# Shaping a minibinder against a Cyanovirin-N domain-containing protein

The starting design is an 80-residue helical minibinder that lays its second and third helices across the strands of a Cyanovirin-N domain-containing protein from Emmonsia crescens.

Target sequence: MKIFLPFALALISLGPKTVAAECYAQEGSEHCADRRSVYDSVNDYCIANFNSHANGGYKVYTYRTGKVIISHIGTWNSASECMTAGYSVLSDCYGLKDGGGWVGNGKSFNIQYCDLK

Starting binder: DEEIEKIIEEIADILEEEVEEIKEEVEEGDDKEEVLKKIKELLDIISVLIQNFPNSKKVEKKLSKAIHELFRLSVILEEN

Structures and outcomes here are computed, not measured, with each effect read from a comparison of interface scores on predicted complexes.

On helix 2, binder I50 rests against target I73, V103, G106 and K107. Helix 3 runs from target V103 and E22, past Y24, to Y58, I69 and L116. Each variant is built on the running best, initially the starting design, and its mutations are kept only if it scores better.

## Helix 2 and the hydrophobic patch

What does I50→T do on binder helix 2?

Result: Predicted affinity decreases sharply, and the model cannot place the binder with confidence. Threonine is smaller and more polar than isoleucine, so it probably covers target I73 and V103 poorly.

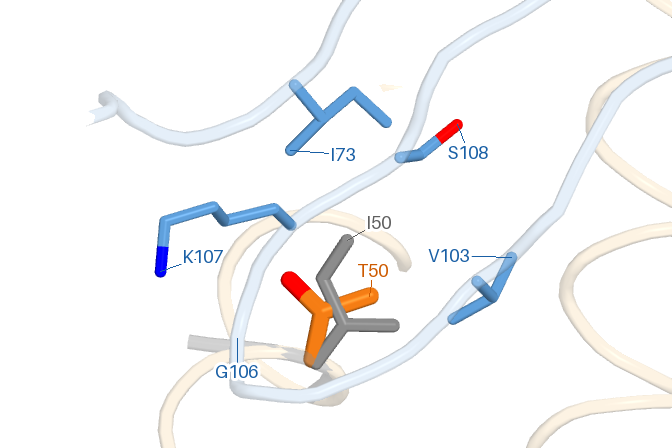
I50→T overlaid on the starting pose, with the old side chain gray, the new one orange, and target residues including I73 and V103 blue. Each close-up shows one of several predicted models, with close polar atoms joined by dashes; only those that persist from model to model count as bonds in the text.

How does I50→K + E60→W fare?

Result: The variant is far inferior by the score, again with no reliable pose. Both binder positions originally touch target V103. A charge on this hydrophobic patch is a plausible culprit, but the bulky tryptophan could contribute too.

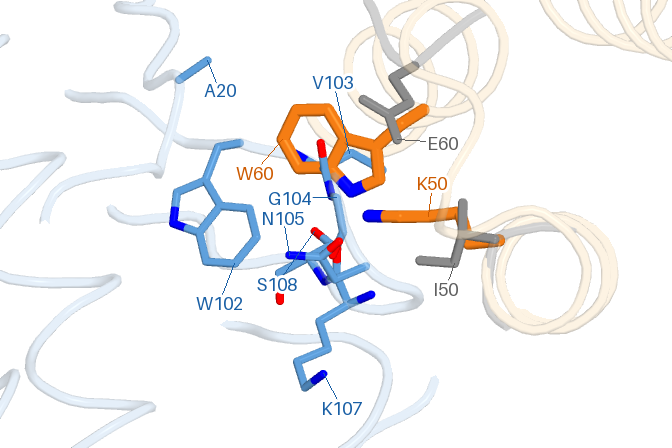
I50→K + E60→W overlaid on the starting pose, near target W102, V103 and K107.

What about L63→I + I67→V + E79→R, all on helix 3?

Result: Predicted affinity decreases. Binder V67 still meets target I73, while positions 63 and 79 only graze the surface. The pose shifts, however, separating binder I50 from target I73, and binder E60 and S64 from target V103. That loosening may explain the decline, though no single mutation can be blamed.

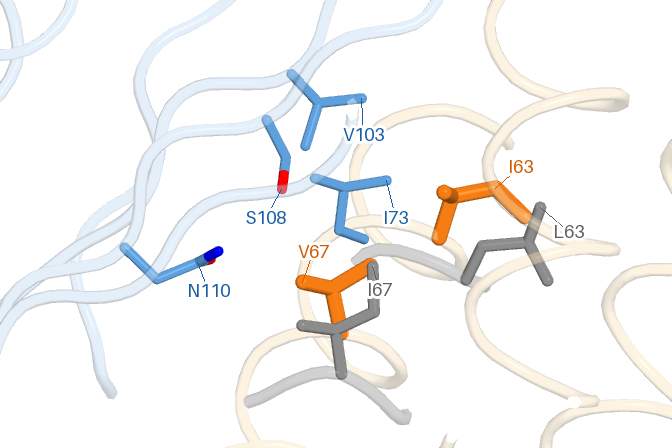
I67→V and L63→I beside target I73 and V103.

## The edges of the interface

What happens with E60→D + E79→Y?

Result: The score is essentially unchanged. The shorter acid at binder position 60 keeps its contact with target V103. Binder Y79 lies against target Y58 and V60, which the glutamate only brushed, but the pair brings no net benefit.

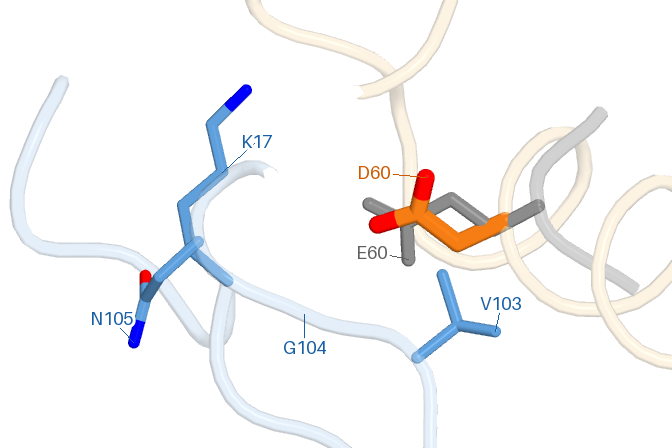
E60→D near target V103, G104 and N105.

How does L43→I affect helix 2?

Result: This variant is inferior by the score. The isoleucine presses against target G56, which the leucine hardly reached, so the contacts do not explain the decline.

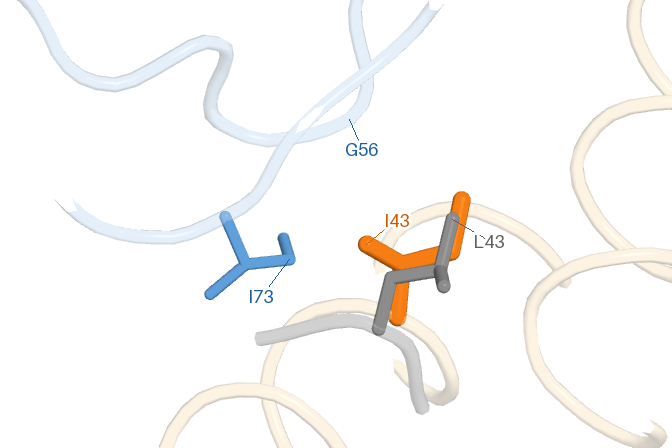
L43→I near target G56 and I73.

What does E60→H change?

Result: Predicted affinity holds about level. The histidine reaches beyond target V103 to the G104–G106 loop and hydrogen-bonds to the G106 backbone. Binder S64 gains a hydrogen bond to target E22, while binder K61 loses its packing there. More contacts need not mean a better score.

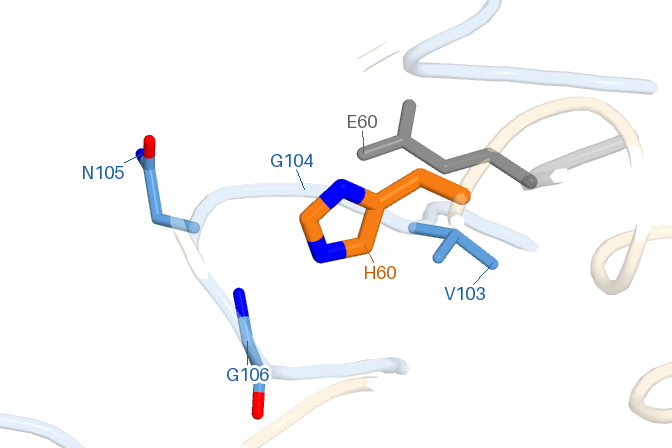
E60→H alongside target V103, G104, N105 and G106.

What comes of N55→L, in the binder loop between helices 2 and 3?

Result: Predicted affinity increases, making this the running best. The asparagine had no consistent target contact, and the leucine only skims target V103. Meanwhile, binder R72 loses its hydrogen bond to the target K117 backbone. The contacts offer little explanation, though leucine might help by settling the binder's own loop.

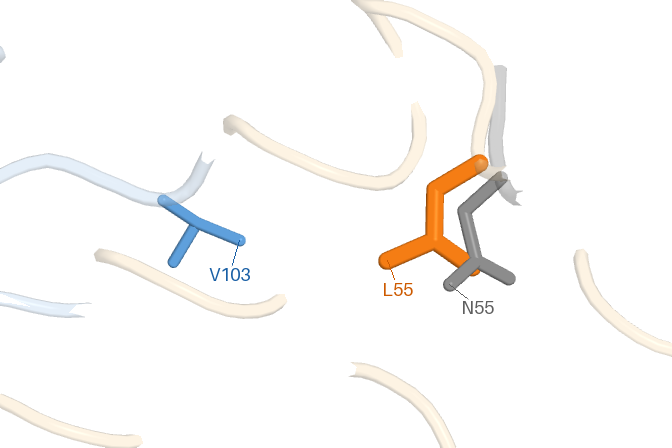
N55→L near target V103.

How does E60→I compare?

Result: It is inferior by the score. The isoleucine contacts target T18 as well as V103, but binder I50 loses its packing on V103, and binder K61 its salt bridge to target E22. Since aspartate and histidine were tolerated earlier, this branched hydrophobic side chain may disturb its neighbours more than they do.

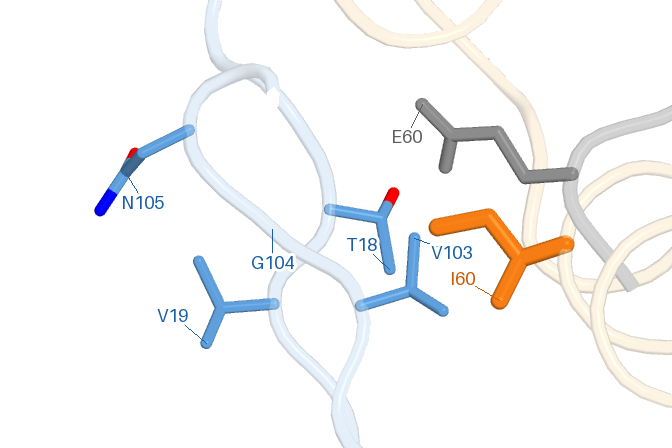
E60→I beside target T18 and V103.

## Across both binding helices

What is the effect of K40→Q + R72→M?

Result: The pair is superior by the score and is carried forward. Binder Q40, like the lysine before it, sits at the fringe near target N55. Methionine at binder position 72 keeps the contact with target L116 and adds I69 and Q112, while binder H68 gains a hydrogen bond to Q112. The broader packing may help, but the two mutations are not tested separately.

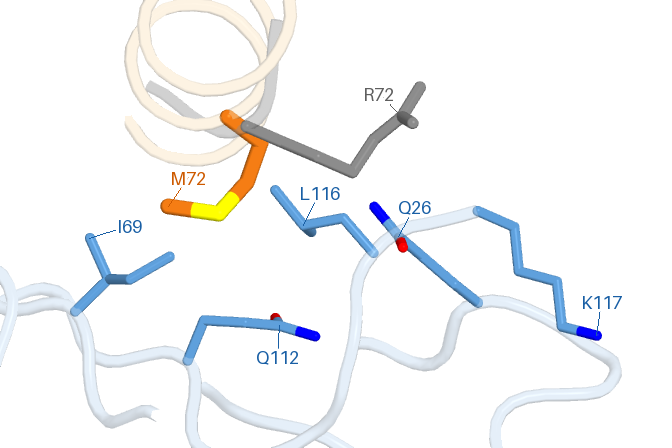
R72→M among target I69, Q112 and L116.

Where does I50→E + K57→Y lead?

Result: Predicted affinity decreases steeply, and no dependable pose emerges. Binder K57 had no lasting target contact, whereas I50 covered target I73 and V103. Although the tyrosine's part is unknown, all the replacements tried at position 50 fit the idea that this patch needs a nonpolar partner.

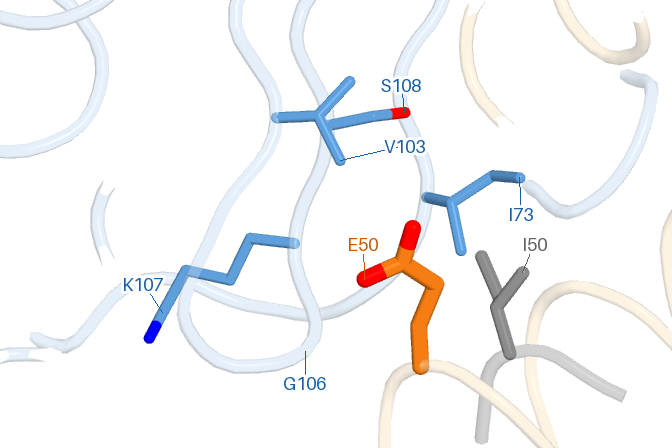
I50→E near target I73, V103 and K107.

What follows from P54→E + H68→N + M72→R?

Result: Predicted affinity increases, and all three mutations join the running best, restoring the original arginine. Binder position 54 stays clear of the target. Binder N68 keeps the histidine's packing on target Y24 but trades its Q112 hydrogen bond for bonds to N110 and the backbones of E22 and G101. Binder R72 lies on target Y24 and L116, while binder S64 loses its bonds to Y24 and W102. The new network at position 68 is a likely contributor, though the credit cannot be divided.

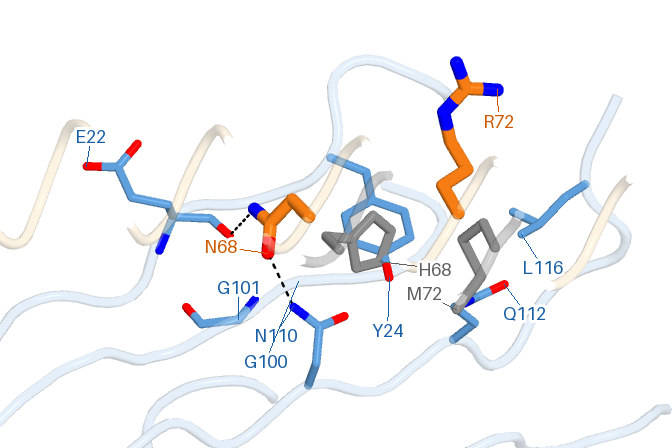
H68→N and M72→R near target E22, Y24, G101, N110 and L116.

## Helix 3 on the target's strands

What does F71→M do?

Result: The variant is inferior by the score. The phenylalanine spans target Y58, I69, I70, S71, N110 and Q112. Methionine picks up I111 but gives up I70 and Q112, and binder N68 loses its bond to the target G101 backbone. A flexible chain probably fills this site less well than a flat ring.

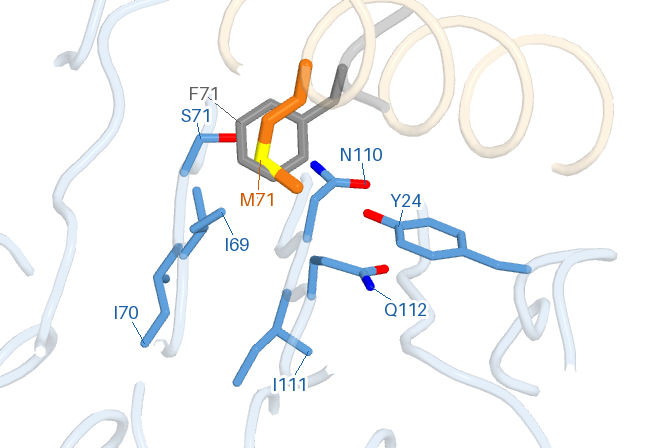
F71→M against target I69, I70, S71, N110 and Q112.

And F71→S?

Result: Predicted affinity decreases. The serine hydrogen-bonds to target Q112 but provides none of the ring's packing, and binder N68 loses its bonds to the target E22 and G101 backbones. The ring may therefore also help hold its neighbour in position.

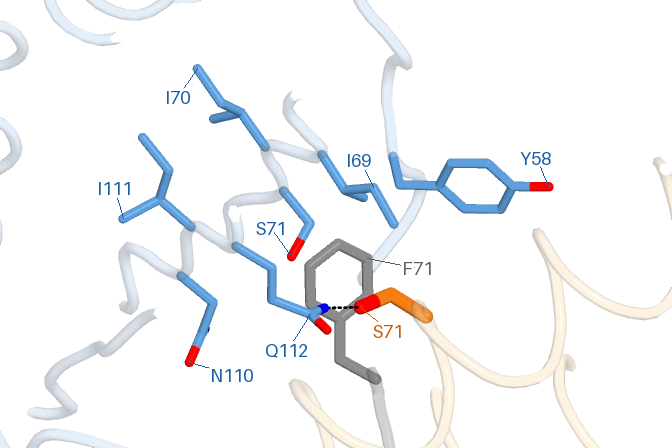
F71→S facing target Y58, I69, S71 and Q112.

How does N68→Q, one methylene longer, perform?

Result: By the score it is far inferior. Glutamine retains the packing on target Y24 and the bond to the E22 backbone, but loses the bonds to G101 and N110. Binder V75 also parts from target Q112. The amide chemistry is the same, which suggests that reach is what matters.

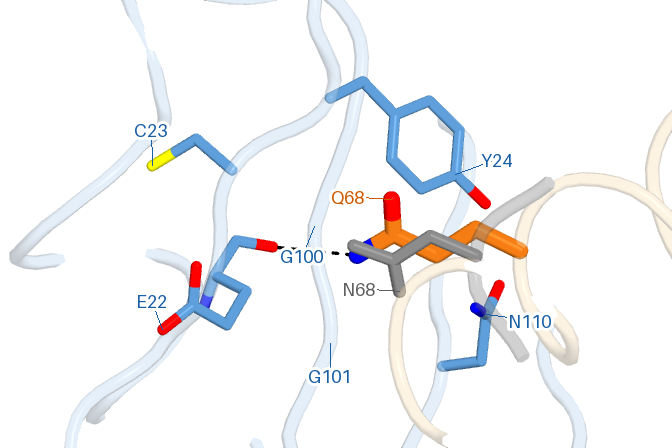
N68→Q among target E22, Y24, G101 and N110.

## Around I73 and the neighbouring strands

What happens with Q51→K on helix 2?

Result: Predicted affinity decreases. The glutamine lies against target I73 and G74, whereas lysine only brushes these and nearby H53 and G106. Binder N68 also loses its bond to the target G101 backbone. A neutral amide seems to settle here more readily than a long, charged side chain.

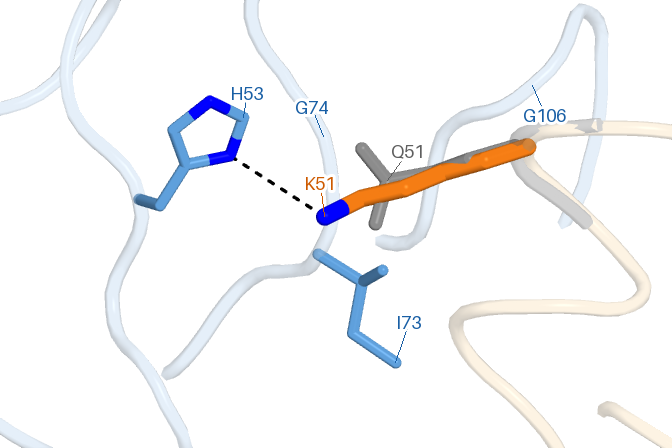
Q51→K near target H53, I73, G74 and G106.

What about S64→N on helix 3?

Result: This variant is superior by the score and becomes the running best. The serine rested on target E22 and V103. Asparagine keeps those contacts, adds packing on G101 and W102, and hydrogen-bonds to the backbones of A20 and G101. Its amide can both donate and accept hydrogen bonds, and apparently reaches backbone groups that serine cannot.

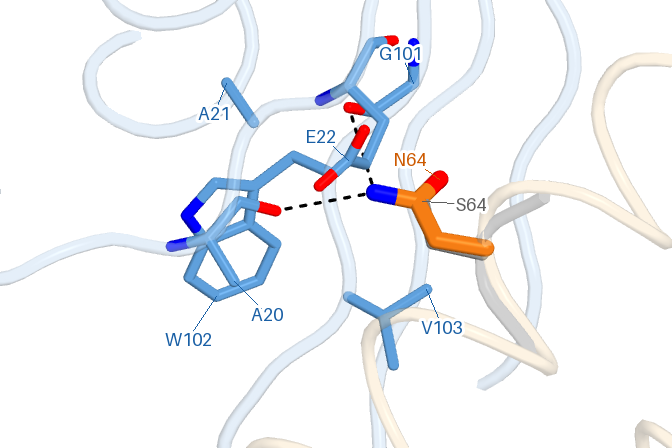
S64→N among target A20, E22, G101, W102 and V103.

How does S47→A fare?

Result: The score barely moves, so serine stays. Both side chains sit against target I73, suggesting the hydroxyl is dispensable. Elsewhere, binder E69 loses a hydrogen bond to target Q26 at no evident cost.

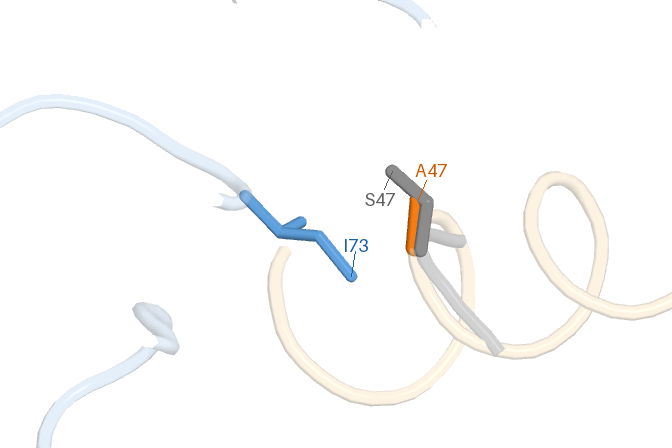
S47→A next to target I73.

What does F71→M do with binder N64 now in place?

Result: Predicted affinity again decreases. Methionine retains target Y58, S71 and N110 but loses I69, I70 and Q112, and binder N64 loses its bond to the target A20 backbone. New contacts elsewhere, including a salt bridge from binder E79 to target K67, apparently do not compensate.

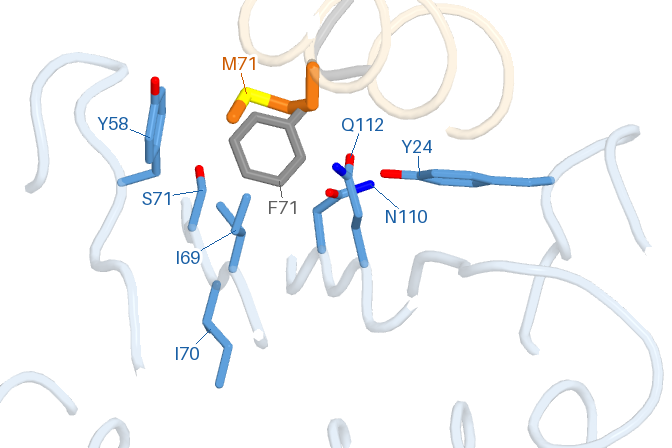
F71→M facing target Y58, I69, S71, N110 and Q112.

## What this target wants

The best design overall carries K40→Q + P54→E + N55→L + S64→N + H68→N. It is far superior to the start by the score, and its interface is predicted with confidence.

Final binder: DEEIEKIIEEIADILEEEVEEIKEEVEEGDDKEEVLKKIQELLDIISVLIQNFELSKKVEKKLNKAINELFRLSVILEEN

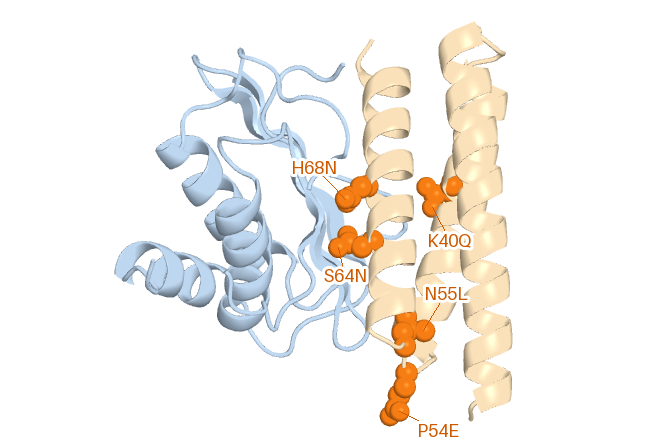
The final complex, with the target pale blue, the binder pale orange, and side chains that differ from the start as orange spheres.

The predictions favor two hydrophobic anchors on the binder: isoleucine at position 50 over target I73, and phenylalanine at 71 across the strands around target Y58 and I69. Between them, they favor short amides at binder positions 64 and 68, which hydrogen-bond to the target backbone at A20, E22 and G101. Binder Q51 is preferred to lysine beside target I73, and leucine to asparagine at binder loop position 55, for less obvious reasons. Binder R72, V75 and I76 extend the modelled interface toward target L116, while positions 47, 60 and 79 appear to allow some variation.

The predictions argue against polar or charged residues at binder position 50, methionine or serine at 71, the longer glutamine at 68, and isoleucine at 43 or 60. Extra contacts at the edges offer little predicted benefit, especially when they disturb those at the centre.